The target is an HTH cro/C1-type domain-containing protein, with the sequence: MRNKLIDKAIGMVGSQQKLAEICNVKQPSVWAWLHGKKKPSATSAKRIELATNGAIQANKLRPDLHEIFGEV

The starting binder is a nanobody, numbered sequentially along its chain: QVQLVETGGGLVQAGGSLRLSCAASGNLSSFNALGWYRQAPGKQRELVAAIGAGGATNYADSVQGRFTISRDNAKNAVYLQMNSLTPEDTAVYFCNARRLGAGGPSGIKQYWGQGTQVTVSS

Modelled complex:
């Protein structure tokens, strides 16, 4: 299943490799997020939020981490 | 050091249009994201529109379809075209640029303009 939020973040930062660099992970990790195989870590979710000027929110990337990011 | 300067604000009647401009002293392509925020009296600053280095855009639900963010890298500027304005759009509009450095979220550098007033009369 394709993750629409990760897809938008990739479009905003330019490429999967660019998003990987921003999150300090390898590009296959971004691919796994995009295809719903894995979830970004709390740190990656926050960096995505910051790098997209808040357009892609950490609490929507990881709604299961509401104690960290708050409710949607 | 990056400086952002907004222009284009003013008084406009409801239903009208304005185009905001944000001139940057630094290279805009070096930022991860550029955006426009607004702050109405008594409210917190809110994101209105963002454009990423890769070109994709995002808009607040309240402005979707009425506002368009764009950038011109040759002129080192970001724009916000605002159409079909309502009194609820009245706010100070701020340009914002963000660059992430190494490390976690605390490594972000962000820059704000001084803001430009937009007033929409009924």
């Amino acid at each position: 299943m394709r993750n629409k939020l990760i897809d938008k973040a990739i479009g905003m930062v330019g490429s999967q490799q660019k998003l990987a660099e921003i999150c300090n992970v390898k590009q296959p990790s971004v691919w796994a997020w995009l295809h719903g195989k894995k979830k970004p870590s709390a740190t990656s979710a926050k960096r995505i939020e910051l790098a997209t000027n808040g357009a892609i929110q950490a609490n929507k990337l990881r709604p299961d981490l509401h104690e960290i990011f708050g409710e949607v | 050091q990056v400086q952002l300067v907004e222009t284009g604000g003013g008084l406009v009647q409801a239903g009208g249009s304005l185009r905001l401009s944000c001139a940057a002293s630094g290279n805009l392509s070096s930022f991860n994201a550029l955006g426009w925020y607004r702050q109405a009296p008594g409210k917190q600053r809110e994101l209105v529109a963002a454009i990423g280095a890769g070109g994709a855009t995002n808009y607040a639900d309240s402005v979707q379809g009425r506002f368009t963010i764009s950038r011109d890298n040759a002129k080192n500027a970001v724009y916000l075209q605002m159409n079909s304005l309502t009194p609820e759009d009245t706010a100070v509009y701020f340009c914002n640029a963000r660059r992430l450095g190494a490390g976690g979220p605390s490594g972000i550098k962000q820059y704000w303009g001084q803001g430009t007033q937009v007033t929409v009369s009924s």

All structures and outcomes here are computed predictions, and nothing has been measured in a laboratory.

The first candidate carries A33S in CDR1 and ranks better than the starting design. Alanine only rests against target T52 and N53, where a helix gives way to a loop. Serine keeps those contacts and adds hydrogen bonds to the target's N53 side chain and to its backbone at A51 and N53. A small hydroxyl probably suits the polar groups exposed at this helix end. The candidate becomes the incumbent, the best design so far and the basis for further substitutions.

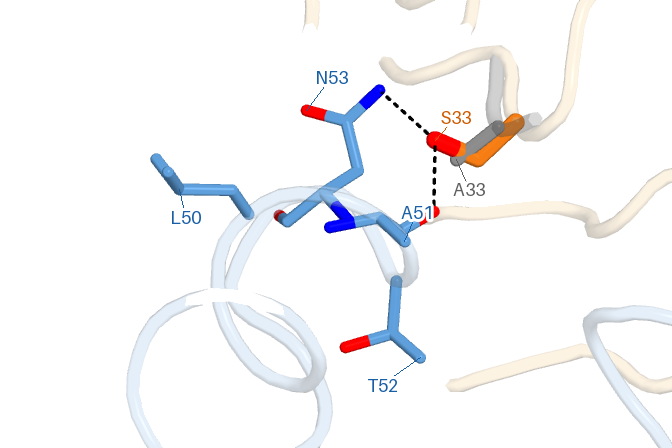
Binder A33S, with the old side chain in gray, the new one in orange, and target L50, A51, T52 and N53 in blue. Here and below, any dashes link polar atoms that lie close in one sampled model; the description keeps to bonds found in a majority of the models.

With S33W at the same position, predicted binding is far weaker. The binder can no longer be placed reliably, so its new contacts are unknown. Tryptophan lacks the serine hydroxyl and is probably too large for the space beside target T52 and N53. S33 stays.

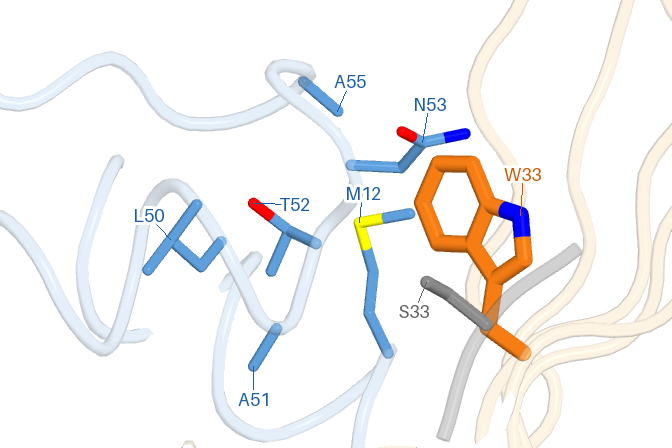
Binder S33W with target M12, L50 to N53, and A55.

N58D, in CDR2, ranks higher than the incumbent. Asparagine lies against target A55; aspartate keeps that contact and also forms a salt bridge with K8 on a target helix. Binder R98 loses its hydrogen bond to target N53, but the new charge pair appears to outweigh the loss. D58 is carried forward.

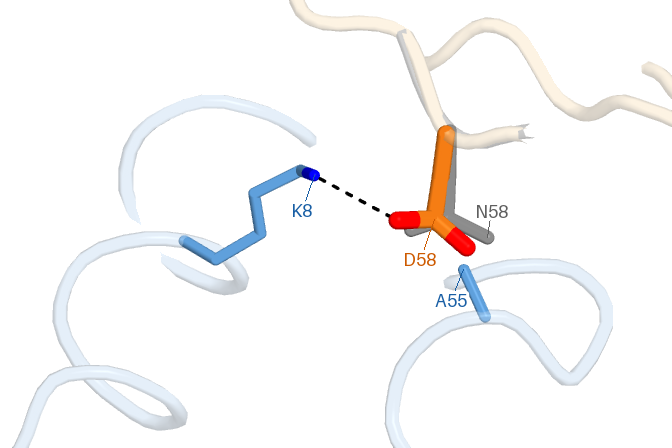
Binder N58D with target K8 and A55.

Computed binding goes up sharply when A56G in CDR2 is combined with R98I in CDR3. Glycine only grazes target G11 and M12, against which alanine sits closely. Isoleucine gives up arginine's hydrogen bond to the backbone of target L50 and instead lies against that residue, while staying in contact with target N53. Elsewhere, binder S33 shifts a hydrogen bond from the backbone of target A51 to that of L50 and settles against A51, and binder D58 reaches target M12. A nonpolar partner for target L50 is a plausible benefit, although neither substitution can be credited alone. Both enter the incumbent.

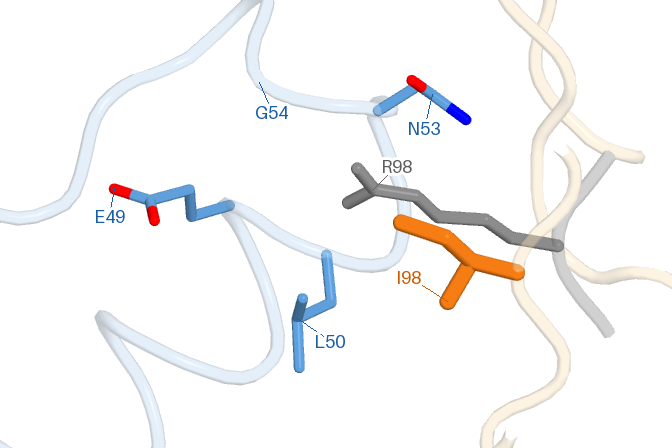
Binder R98I with target E49, L50, N53 and G54.

G104R in CDR3 leaves the ranking about the same. Glycine and arginine alike make only glancing contact with target R47, suggesting that the added bulk and charge stay at the margin of the interface. The substitution is not kept.

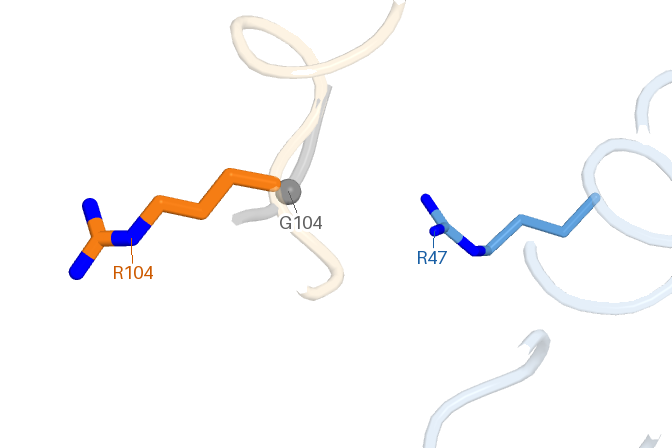
Binder G104R with target R47.

A candidate pairing G55R in CDR2 with I98L in CDR3 ranks far lower and is set aside. Binder position 55 only skims target M12 with either residue. Leucine keeps isoleucine's contact with target L50 but loses the one with N53. Meanwhile, binder Y37 gains contact with target N53, and binder G56 forms a backbone hydrogen bond with target G11. The cost may come from the different branching of leucine, the lost flexibility of glycine, or both.

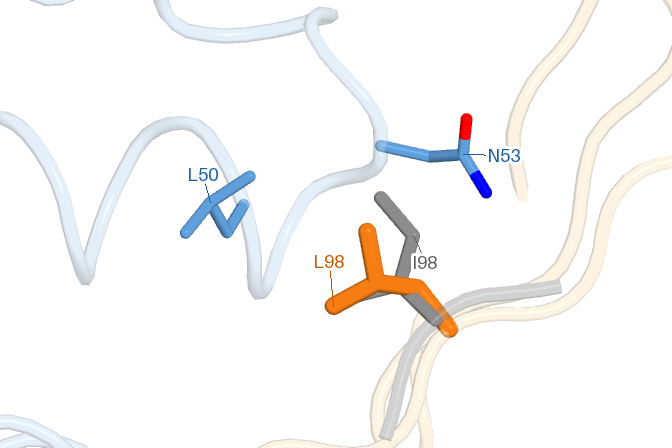
Binder I98L with target L50 and N53.

Together, G54Y in CDR2 and L100N in CDR3 are predicted to diminish binding greatly. In the incumbent, binder G54 forms a main-chain hydrogen bond with target M12, and binder L100 covers target L50 and A51. The candidate has no dependable docked structure. Tyrosine might crowd the closely approaching backbones, and asparagine is a poor match for a nonpolar patch, but their effects cannot be separated. Neither is retained.

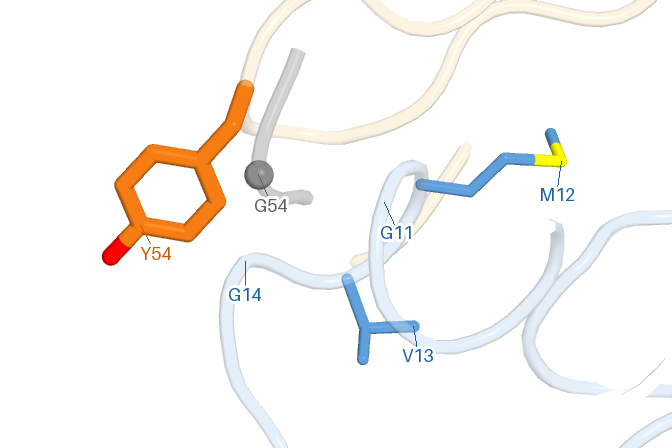
Binder G54Y with target G11, M12, V13 and G14.

The CDR3 substitutions I98D and L100M rank far worse as a pair. Aspartate hydrogen-bonds to target N53 but gives up isoleucine's packing against L50 and N53, while methionine meets target I22 in place of L50 and A51. Binder N32 gains contact with target A51, and new hydrogen bonds link binder S33 to target A51 and binder N96 to target N53. However, binder S33 and D58 lose their packing against target A51 and M12, respectively. The added polar contacts apparently do not compensate for uncovering nonpolar surface, and the incumbent stands.

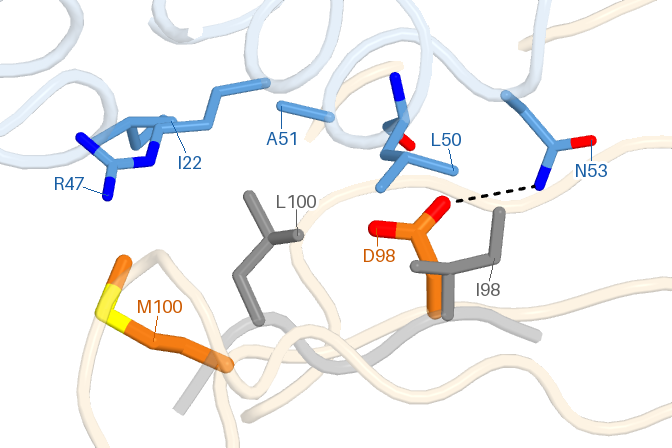
Binder I98D and L100M with target I22, R47, L50, A51 and N53.

Predicted binding is essentially unchanged by G54A in CDR2 together with I108F in CDR3. Alanine preserves the backbone hydrogen bond with target M12 and adds contact with V13, while phenylalanine leans on target L50 as isoleucine does. Both appear to be accommodated, but the pair offers no clear advantage and is not adopted.

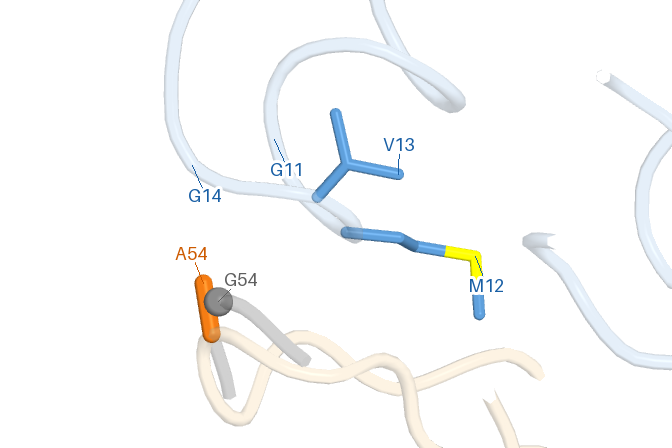
Binder G54A with target G11, M12, V13 and G14.

With S33M in CDR1 and A53S in CDR2, computed binding goes down steeply. No trustworthy arrangement of the complex emerges, so the fate of the backbone hydrogen bond between binder A53 and target M12 is unknown. Methionine, like tryptophan, replaces the S33 hydroxyl with bulk beside target N53. That makes it the likelier cause, though A53S may contribute. Both are discarded.

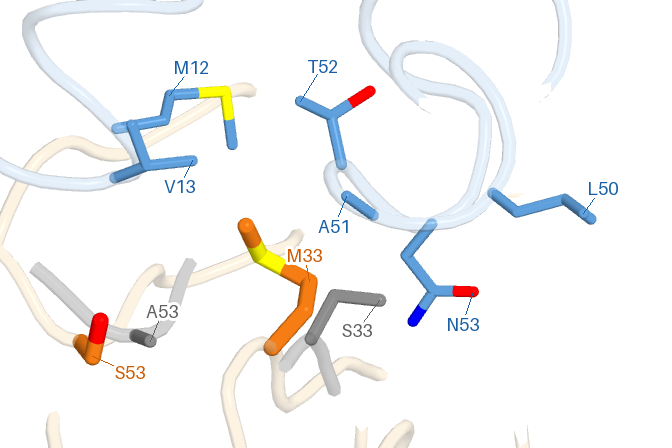
Binder S33M and A53S with target M12, V13 and L50 to N53.

L34V in CDR1 ranks level with the incumbent. Either side chain has minimal contact with target N53, and this position usually points into the nanobody core. A new hydrogen bond from the backbone of binder N96 to target N53 brings no evident benefit, and L34 remains.

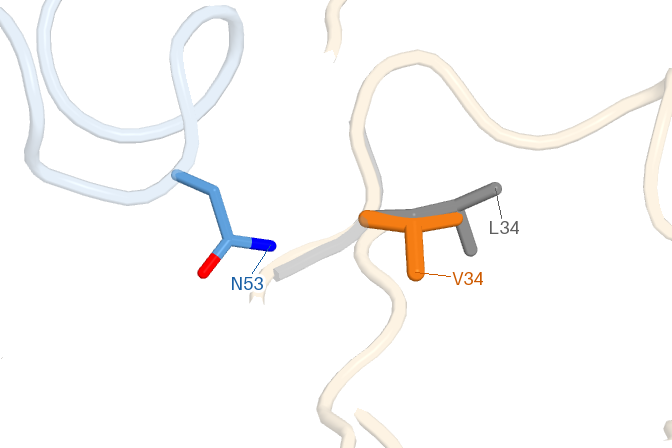
Binder L34V with target N53.

S106L in CDR3 makes predicted binding much weaker. Serine has no persistent contact with the target, and the candidate's placement is uncertain, so the contacts do not explain the result. An effect on the shape of CDR3 is one possibility. The incumbent keeps S106.

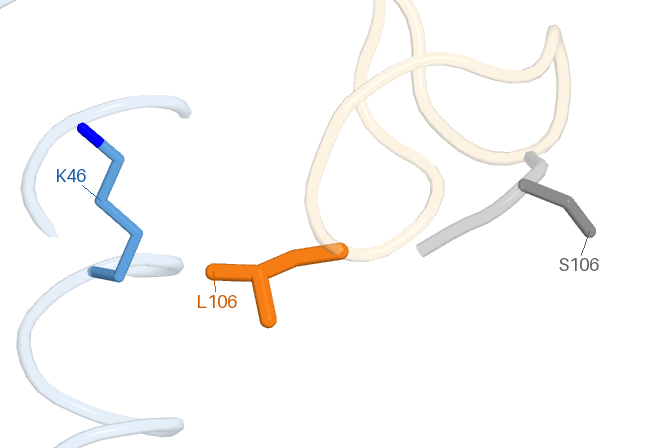
Binder S106L, laid onto the earlier design's pose, with target K46.

Combining G56D in CDR2 with L100M in CDR3 gives a candidate that ranks lower. Aspartate sits more firmly than glycine against target G11 and M12, and methionine extends to target I22 and R47 while keeping leucine's contacts with L50 and A51. Broader contact therefore does not ensure a better rank. The penalty could reflect a charge held against uncharged surface or the cost of ordering a flexible methionine. Neither substitution is carried forward.

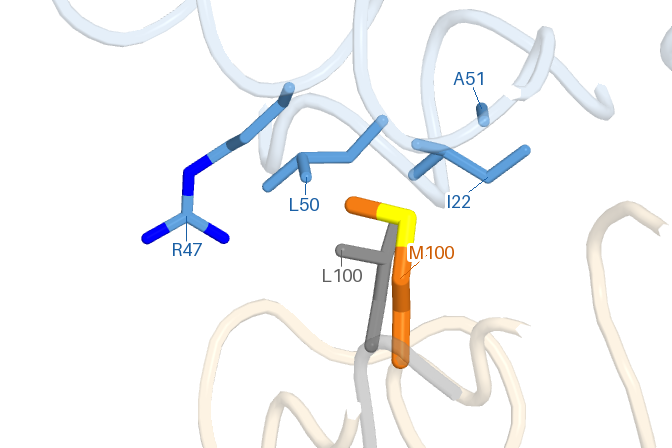
Binder L100M with target I22, R47, L50 and A51.

G35E in CDR1 with L100Y in CDR3 is predicted to diminish binding severely. Binder G35 lies just within reach of target N53, and binder L100 rests on target L50 and A51, but the model cannot say with confidence where their replacements sit. Both are larger and more polar, so either could disturb the fit around this helix end. The incumbent is unchanged.

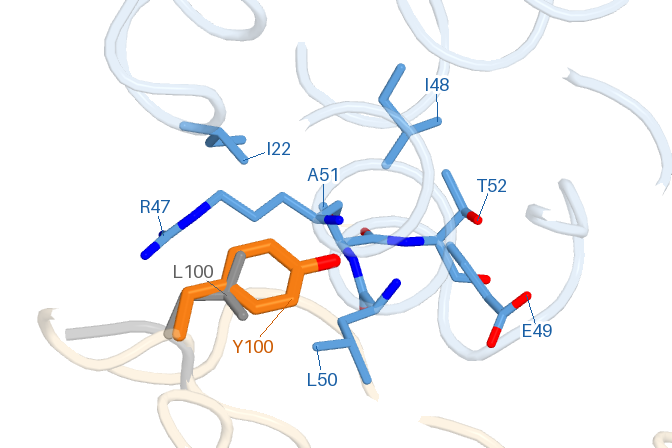
Binder L100Y, laid onto the earlier design's pose, with target I22 and R47 to T52.

Computed binding holds roughly steady with G103S in CDR3. A faint contact with target R47 gives way to a similarly faint one with N24, and the backbone of binder A102 gains a hydrogen bond to target N24. These peripheral changes seem to matter little, and G103 is kept.

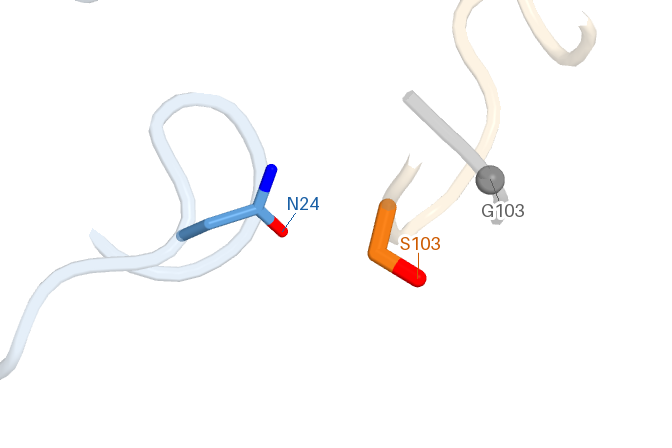
Binder G103S with target N24.

The candidate bearing G35S in CDR1 and I98L in CDR3 ranks far worse and is dropped. Its binding mode is unresolved, whereas the incumbent holds I98 against target L50 and N53, with binder G35 close by. Each position has also been altered in another strongly unfavorable pair. This is consistent with tight shape requirements around target N53, but does not show which substitution is responsible.

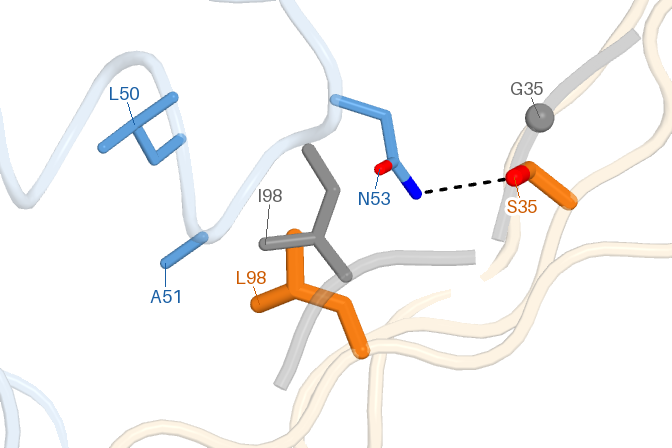
Binder I98L and G35S with target L50, A51 and N53.

L100I in CDR3 ranks about the same as the incumbent. Isoleucine covers target L50 and A51 as leucine does, and binder G54 gains a backbone hydrogen bond with target V13. The patch appears to accept either aliphatic side chain, and L100 is retained.

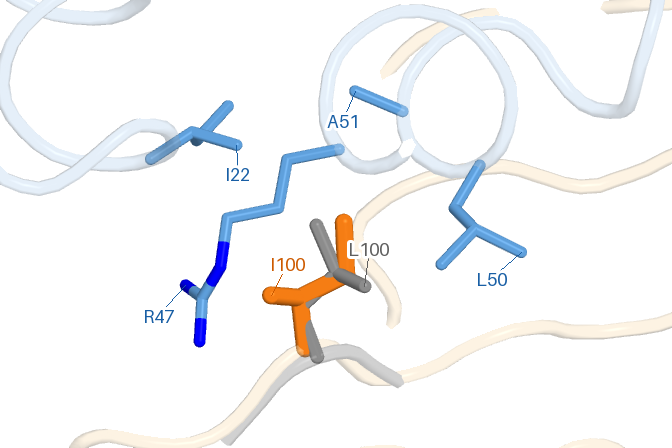
Binder L100I with target I22, R47, L50 and A51.

The best design overall is the fourth candidate, which carries A33S, A56G, N58D and R98I. It ranks far better than the starting design, and its interface is predicted with confidence.

Its sequence is: QVQLVETGGGLVQAGGSLRLSCAASGNLSSFNSLGWYRQAPGKQRELVAAIGAGGGTDYADSVQGRFTISRDNAKNAVYLQMNSLTPEDTAVYFCNAIRLGAGGPSGIKQYWGQGTQVTVSS

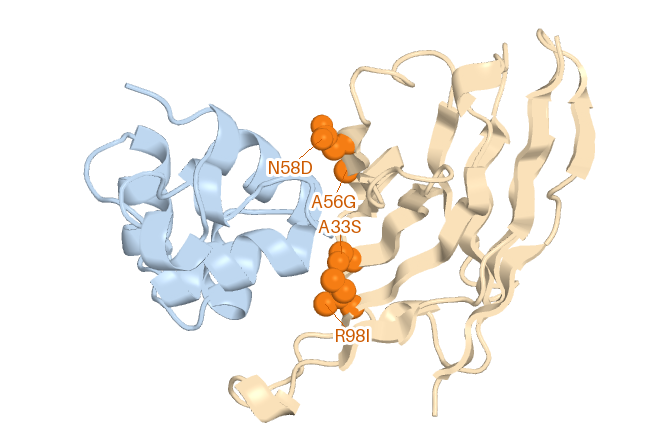
The whole final complex, with the target in pale blue, the binder in pale orange and the side chains that differ from the start as orange spheres.

The predictions favor a binder that surrounds target N53 with hydrogen-bonding groups and covers the adjacent helix with aliphatic side chains. Binder S33, framework Y37 and N96 supply the hydrogen bonds, and at position 33 the small, polar serine outranks both alanine and tryptophan. Binder I98, L100 and I108 cover the patch around target L50 and A51, while framework L47 lies against target G54 and A55. Isoleucine is the best-supported choice at binder position 98, although it is only tested alongside other substitutions. Position 100 accepts leucine or isoleucine, and position 108 appears to tolerate phenylalanine.

In CDR2, the predictions favor aspartate at binder position 58 to pair with target K8. They also retain backbone hydrogen bonds from binder A53 and G54 to target M12, and from binder T57 to target K8. Small residues at binder positions 53 to 56 seem to suit this close approach.

The clearest things to avoid in the binder are bulk at position 33 and leucine at 106, even though S106 makes no lasting target contact. Evidence from paired substitutions also argues, less directly, against enlarging G35 and against tyrosine at 54, arginine at 55, aspartate at 56, leucine or aspartate at 98, and asparagine, methionine or tyrosine at 100. The substitutions tried at binder positions 34, 103 and 104 leave predicted binding about where it is.